Engineer: The target is the energy transducer TonB from Betaproteobacteria.

Target sequence: MKTRIALCLAAAALAGCATQGDVGGDKTSAKAGRGEKSAARASGAITLEGYKRDVAQRISQNNSAKVYSGRPQALLRSVVVLRYVVDGRGNLVKSEIVRSNHDRETEAAALASLRNSAPFPQPATHLLRQGKLEISETWLFNNDGRFQLRTIAEPQMDG

Starting minibinder: QRILENADKMTREELLEYARRLFGEFPESEEEALTAESFLRYAEAANPEQIVRTIRIFLKFVQ

Modelled complex:
């Protein structure tokens, strides 16, 4: 992640904001300063697999306190498969649980981790169908409630 | 779940063979097939007790 656009936009938003952003406690200034604009978040991935990896990394980084590192742990607790839709700007359009262990806590955690990571990198135009891209991803929760996404976990398991 | 009642009497290799058969019969989509592969990889890296746990979690998952 670069401080490239985010740093400049944050500084510009703070400096250019009509009120200096009331920056102290203003969550909306942080949102406005993010530049929800599409230019800063284009994915360089050409394939669906590459794009899924970019999104999985985004989710993992944004939820790093709830993600475990290293090889998938043998104390698996729950698995949740979500299907979700991203538009051409990287916005999360919808999400749903496709299959799970029916563990309400981890289901909620999976949905929250997805939702709080939007907007995602913009998918390449050729991956879109009618302006949207449907993605499936699997959350692998260990016994302490932390997770890895299958897209991240698979390379580590093969070693 | 019948096999799990006798898990203590099964070797690691027997448990893995059971897991391969079970996880291979499930997939109805590409993501489900990839998820079943993840279950198998958990089992392949695990001791017998952990393999049994992985099988139990899979069985609840496919419900």
């Amino acid at each position: 992640m670069k401080t490239r656009i985010a740093l400049c936009l944050a500084a510009a938003a703070l400096a250019g904001c009509a009120t200096q952003g009331d920056v102290g406690g203003d969550k909306t200034s942080a949102k406005a300063g993010r530049g929800e604009k599409s230019a800063a978040r284009a994915s360089g991935a050409i394939t669906l697999e590459g794009y899924k990896r970019d999104v999985a990394q985004r989710i993992s980084q944004n939820n790093s306190a709830k993600v475990y590192s290293g090889r998938p742990q043998a104390l698996l607790r729950s698995v949740v498969v979500l299907r979700y839709v991203v538009d051409g700007r990287g916005n999360l359009v919808k999400s749903e649980i496709v299959r799970s262990n029916h563990d309400r806590e981890t289901e909620a955690a999976a949905l929250a981790s997805l939702r709080n990571s939007a907007p995602f990198p913009q998918p390449a135009t050729h991956l879109l169908r009618q302006g949207k891209l449907e993605i499936s991803e699997t959350w692998l929760f260990n016994n302490d409630g932390r997770f890895q996404l299958r897209t991240i976990a698979e390379p580590q398991m093969d070693g | 779940q019948r096999i799990l009642e006798n898990a203590d009497k099964m070797t690691r290799e027997e448990l893995l063979e059971y897991a391969r058969r079970l996880f291979g019969e499930f997939p109805e989509s590409e993501e489900e097939a990839l998820t079943a592969e993840s279950f198998l990889r958990y089992a392949e890296a695990a001791n017998p007790e952990q393999i049994v746990r992985t099988i139990r979690i899979f069985l609840k998952f496919v419900q």

Analyst: Every structure and outcome here is a computational prediction, untested by experiment.

Engineer: What do the binder replacements Y42V and P48S do in the first trial?

Analyst: The design ranks better and becomes the running best. In binder helix 3, Tyr42 hydrogen-bonds to the target's Tyr68 and lies against Pro72, Leu76, Leu140 and Met157, whereas valine keeps only Leu76. Position 48 has no lasting contact either way. The binder's Ser38 now meets target Leu140, and its Arg53 bonds to the Leu76 backbone, which may offset the lost ring.

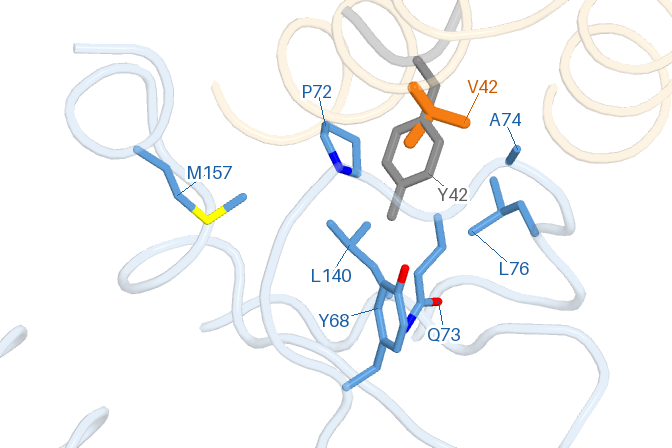
Y42V near target Tyr68, Pro72 and Leu76, with the old side chain gray, the new one orange and target residues blue. In every panel, a dashed line is a polar contact in that particular model; the description keeps to bonds found in a majority of the models.

Engineer: What about E31L?

Analyst: It ranks far worse, with no reliable binding pose. Glu31, in binder helix 3, forms a salt bridge with the target's Arg83 and a hydrogen bond with Ser136. Leucine can make neither, so this spot probably needs a polar partner.

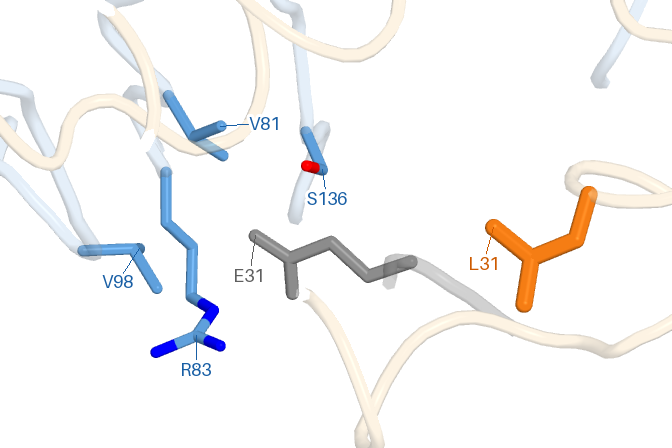
E31L, overlaid on the earlier pose, near target Arg83 and Ser136.

Engineer: And I57V with K60N?

Analyst: The modelled interface improves, and both carry forward. In binder helix 4, Val57 preserves isoleucine's contacts with target Leu76 and Arg77 and its backbone bond to Asn101. Lys60 only grazes Asn101, while the shorter Asn60 hydrogen-bonds to it. The binder's Arg53 also gains contact with target Leu75. The new bond may help, though neither replacement is tested alone.

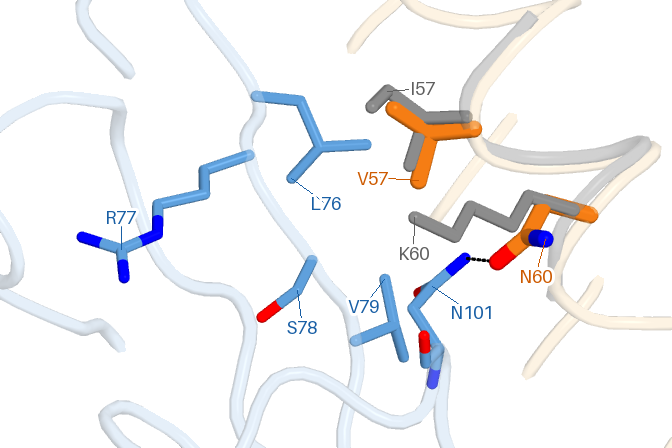
I57V and K60N beside target Leu76, Arg77 and Asn101.

Engineer: How do E31R and R53H fare?

Analyst: They underperform badly in silico, leaving the binder's placement uncertain. Arginine at 31 would put a positive charge where glutamate pairs with the target's Arg83. Binder Arg53 touches target Leu75 and hydrogen-bonds to Asn143 and the Leu76 backbone, a reach histidine probably lacks. Either loss could be responsible.

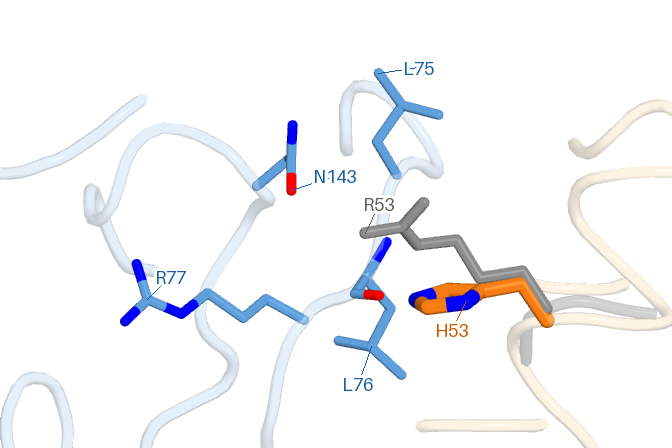
R53H, overlaid on the earlier pose, near target Leu75, Leu76 and Asn143.

Engineer: What happens with L34M and F61L?

Analyst: The pair ranks far worse, and no dependable pose emerges. Binder Leu34 rests against the target's Arg150. Phe61, in binder helix 4, covers target Val79, Val81, Arg99, Ser100 and Asn101, with a backbone bond to Arg99. Leucine may be too small for that patch, but the methionine could also contribute.

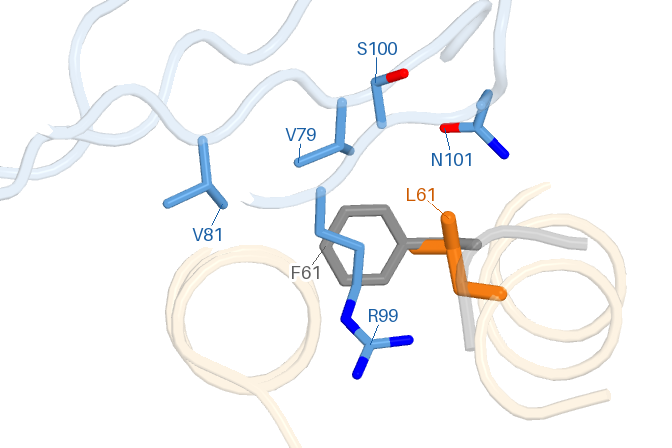
F61L, overlaid on the earlier pose, near target Val79, Val81 and Arg99.

Engineer: Suppose V42Y and N60K restore two starting residues.

Analyst: The modelled interface deteriorates sharply, with no trustworthy pose. The running best has Val42 against target Leu76 and Asn60 bonded to target Asn101. Losing that bond may matter, but the starting design holds a pose with both restored residues, so their effect seems to depend on the rest of the binder.

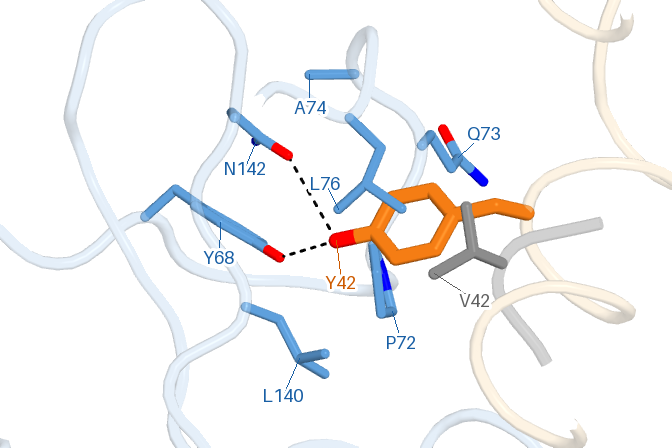
V42Y near target Tyr68, Pro72 and Leu76.

Engineer: What comes of A33P with F61Y?

Analyst: This trial ranks worse, and the binder sits differently. Binder Ala33 has no persistent contact, but Pro33 meets target Ala153 and forms a backbone bond with Gln156. Tyr61 leaves phenylalanine's patch around target Val79 and Val81 for Leu140 and Arg150. Proline may distort helix 3, or the added hydroxyl may disfavor the original site.

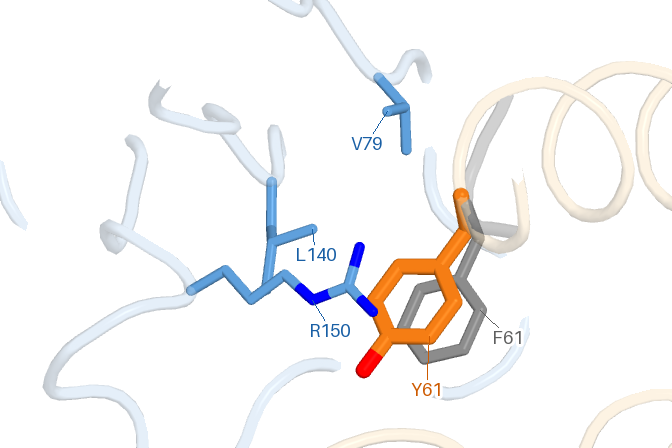
F61Y near target Val79, Leu140 and Arg150, with the old binder overlaid on the new pose.

Engineer: And F39T with Q63Y?

Analyst: The design ranks far worse and has no convincing pose. Phe39, in binder helix 3, lies on the target's hydrophobic Leu76 and Val79, which a small, polar threonine would cover poorly. Gln63, at the binder's end, has no regular contact. That makes the lost ring the likelier cause, without proving it.

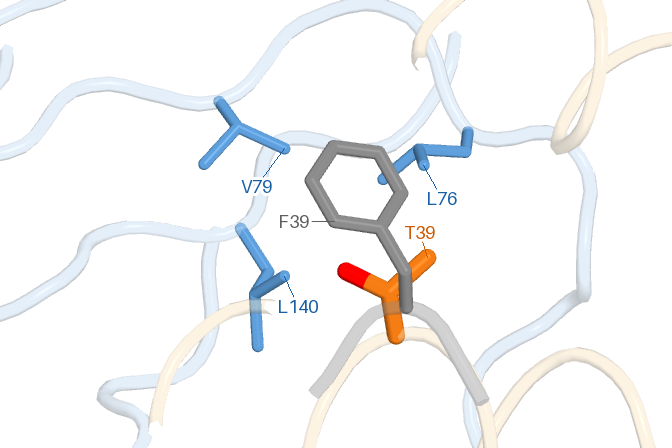
F39T, overlaid on the earlier pose, near target Leu76 and Val79.

Engineer: How about T35I, V42Y and T54V together?

Analyst: They outperform the running best in silico, and all three are kept. Tyr42 retains valine's contact with target Leu76, adds Pro72 and Gln73, and hydrogen-bonds to Tyr68. Ile35 brushes target Val81 and Thr138, as threonine does, plus Arg150, while position 54 still only skims Leu76. The binder's Arg53 loses target Leu75, and its Phe61 loses Asn101. Tyrosine's broader coverage and two more hydrophobic side chains may all help, so tyrosine at 42 can work in a suitable setting.

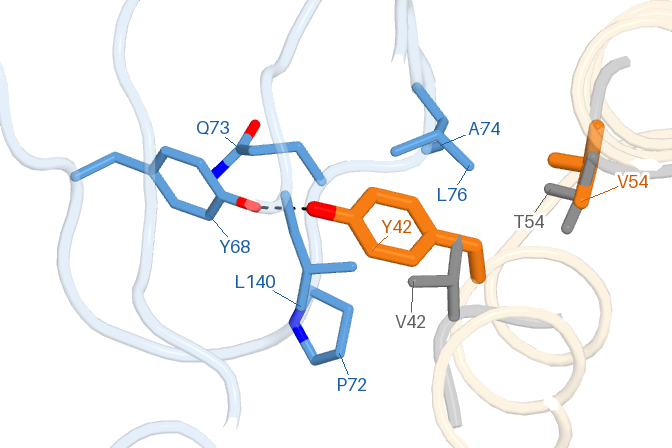
V42Y and T54V near target Tyr68, Pro72, Gln73 and Leu76.

Engineer: What do E32A and S38H give?

Analyst: A much worse ranking. Alanine removes binder Glu32's faint contact with target Arg99, and His38 touches Met157 in place of serine's partner, Leu140. The binder's Arg41 gains a salt bridge to target Asp158, and Arg53 regains Leu75. However, binder Glu31 loses target Ser136, and Tyr42 loses Tyr68 and Pro72. The bulkier histidine may be unsettling helix 3.

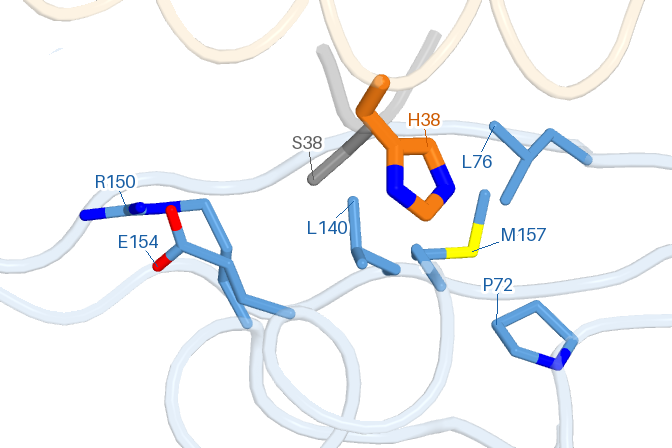
S38H near target Leu140 and Met157.

Engineer: What does I35Y do alone?

Analyst: The modelled interface deteriorates severely, and the pose becomes uncertain. Binder Ile35 sits lightly against target Val81, Thr138 and Arg150. Since both threonine and isoleucine fit here, the space beside the target's strands is probably too shallow for a ring.

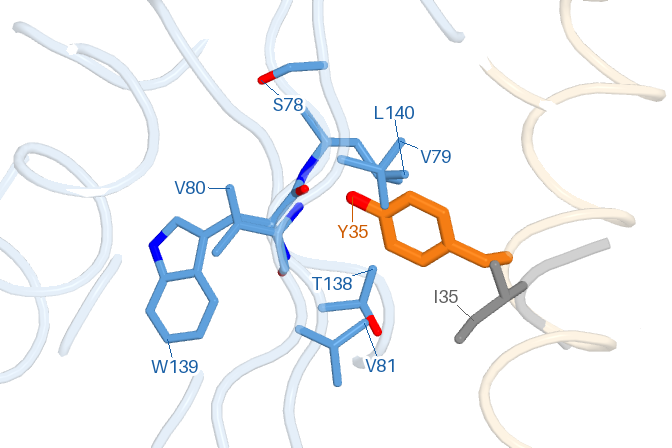
I35Y, overlaid on the earlier pose, near target Val81 and Thr138.

Engineer: And F39L with Y42K?

Analyst: They rank worse. Leu39 keeps target Leu76 but loses Val79, and Lys42 trades all of tyrosine's contacts for a hydrogen bond to target Gln148. Binder Ser38 and Val62 also lose their partners. Gains elsewhere, including a salt bridge from binder Glu32 to target Arg99, apparently cannot make up for two missing rings.

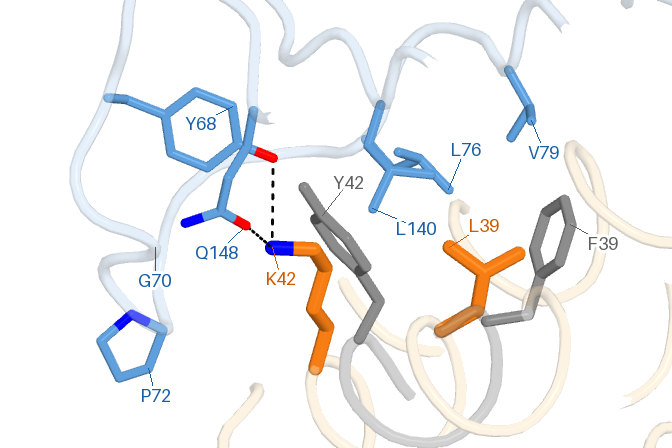
Y42K and F39L near target Tyr68, Leu76, Val79 and Gln148.

Engineer: What is the effect of F26W?

Analyst: The modelled interface improves, and this becomes the running best. In binder helix 2, Phe26 has no stable target contact at this stage, while the larger tryptophan just reaches the target's Arg99. Indole rings can pair well with arginine, but so light a touch does not clearly explain the gain.

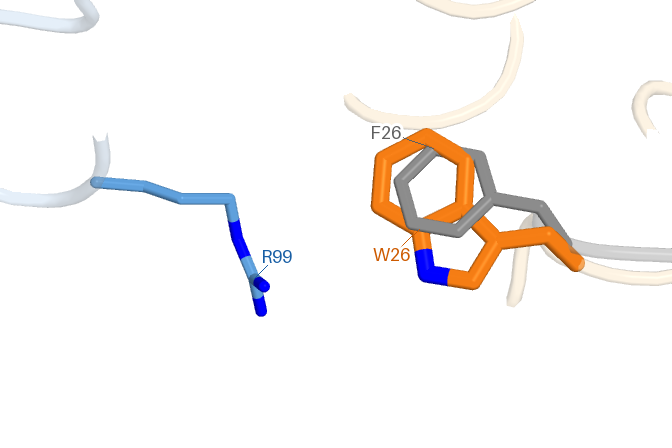
F26W beside target Arg99.

Engineer: How do S38W and R41W compare?

Analyst: They underperform in silico. Trp38 keeps serine's contact with target Leu140 and adds Leu76, while Trp41 keeps Pro155 but loses arginine's contact with Gln156. Binder Tyr42 gains bonds to the backbone of target Ala74 and Leu76. The contacts leave the decline unexplained, though two bulky rings could crowd helix 3.

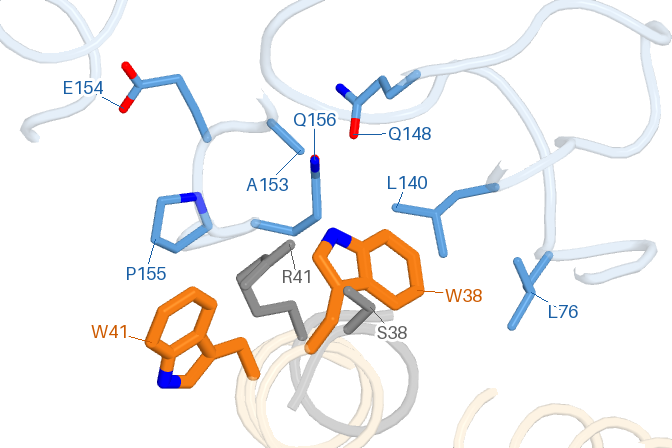
R41W and S38W near target Leu76, Leu140, Pro155 and Gln156.

Engineer: What about E31Y with I35F?

Analyst: The ranking is far worse, with no credible pose. In the running best, Glu31 hydrogen-bonds to target Ser136 and Ile35 rests on Thr138. Rings here probably crowd that strand. The effects cannot be separated, but both positions have already resisted replacement in single trials.

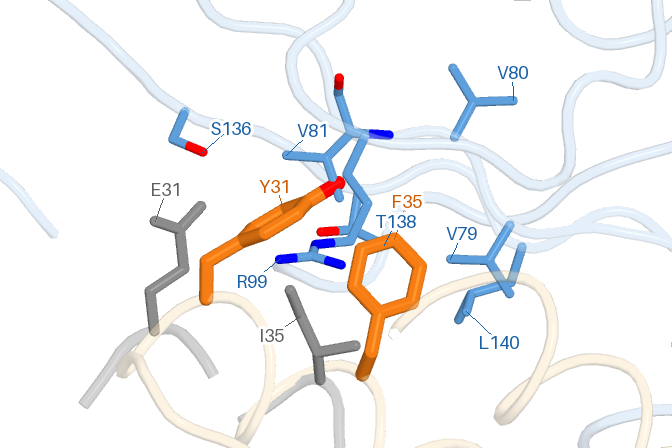
E31Y and I35F, overlaid on the earlier pose, near target Ser136 and Thr138.

Engineer: And F61Y by itself?

Analyst: It underperforms by a wide margin in silico. Tyr61 keeps phenylalanine's contacts with target Val79, Val81, Arg99 and Ser100, retains the backbone bond to Arg99, and adds Asn101. Those contacts do not account for the drop. One possibility is the cost of placing a hydroxyl against hydrophobic valines.

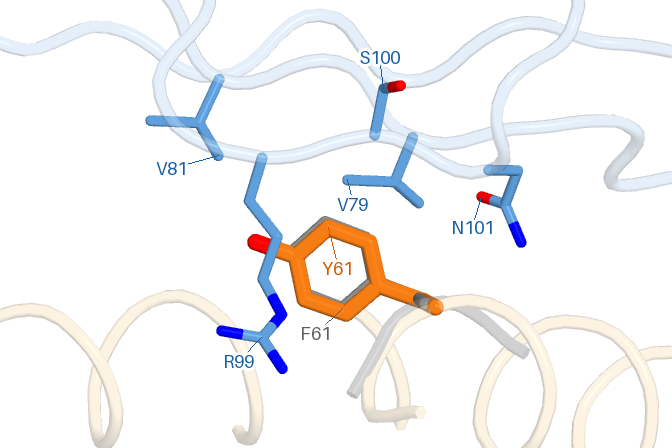
F61Y beside target Val79, Val81, Arg99 and Asn101.

Engineer: What happens with F61Q?

Analyst: The modelled interface deteriorates greatly, leaving no reliable pose. Glutamine puts a flexible, polar side chain where binder Phe61 covers target Val79 and Val81. Together with the leucine and tyrosine trials, this suggests the site prefers something both aromatic and nonpolar.

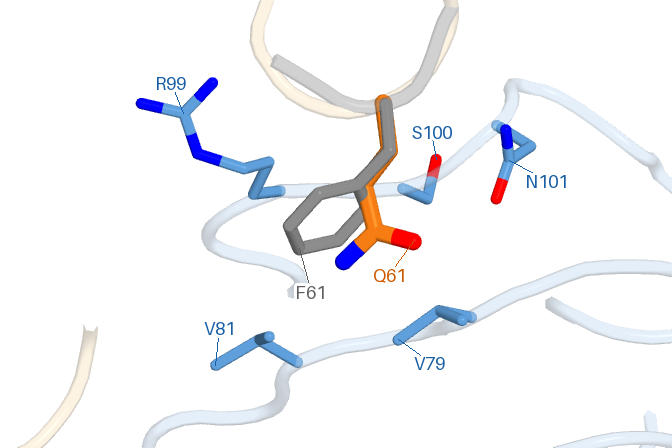
F61Q, overlaid on the earlier pose, near target Val79, Val81 and Arg99.

Engineer: Which design is best overall?

Analyst: The one from the F26W trial, which also carries T35I, P48S, T54V, I57V and K60N, with Tyr42 restored. It ranks far better than the start, and its interface is predicted with confidence.

Final sequence: QRILENADKMTREELLEYARRLFGEWPESEEEALIAESFLRYAEAANSEQIVRVIRVFLNFVQ

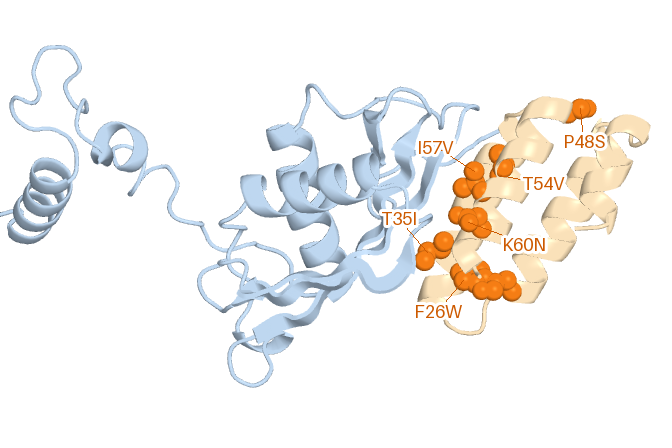
The final complex, with the target pale blue, the binder pale orange and side chains differing from the start as orange spheres.

Engineer: So what does this target want from a binder?

Analyst: The predictions favor a hydrophobic center supplied by binder helices 3 and 4: Phe61 over target Val79 and Val81, Phe39 over Leu76 and Val79, and Val57 against Leu76 and Arg77. Compact side chains suit position 35, beside target Thr138, and position 38, beside Leu140. Tyr42 covers the target's Pro72 loop and bonds to Tyr68 and Asn142, although valine also serves in an earlier design. Tryptophan is preferred at peripheral position 26.

Around that center, they favor polar partners: binder Glu31 for target Ser136, Arg53 for Asn143 and the Leu76 backbone, and Asn60 for Asn101. The backbones of binder residues 61 and 62 bond to target Arg99.

The clearest things to avoid are leucine at 31, tyrosine at 35, and tyrosine or glutamine at 61. Shrinking Phe39 or enlarging Ser38 also looks unfavorable, though that evidence comes only from paired replacements.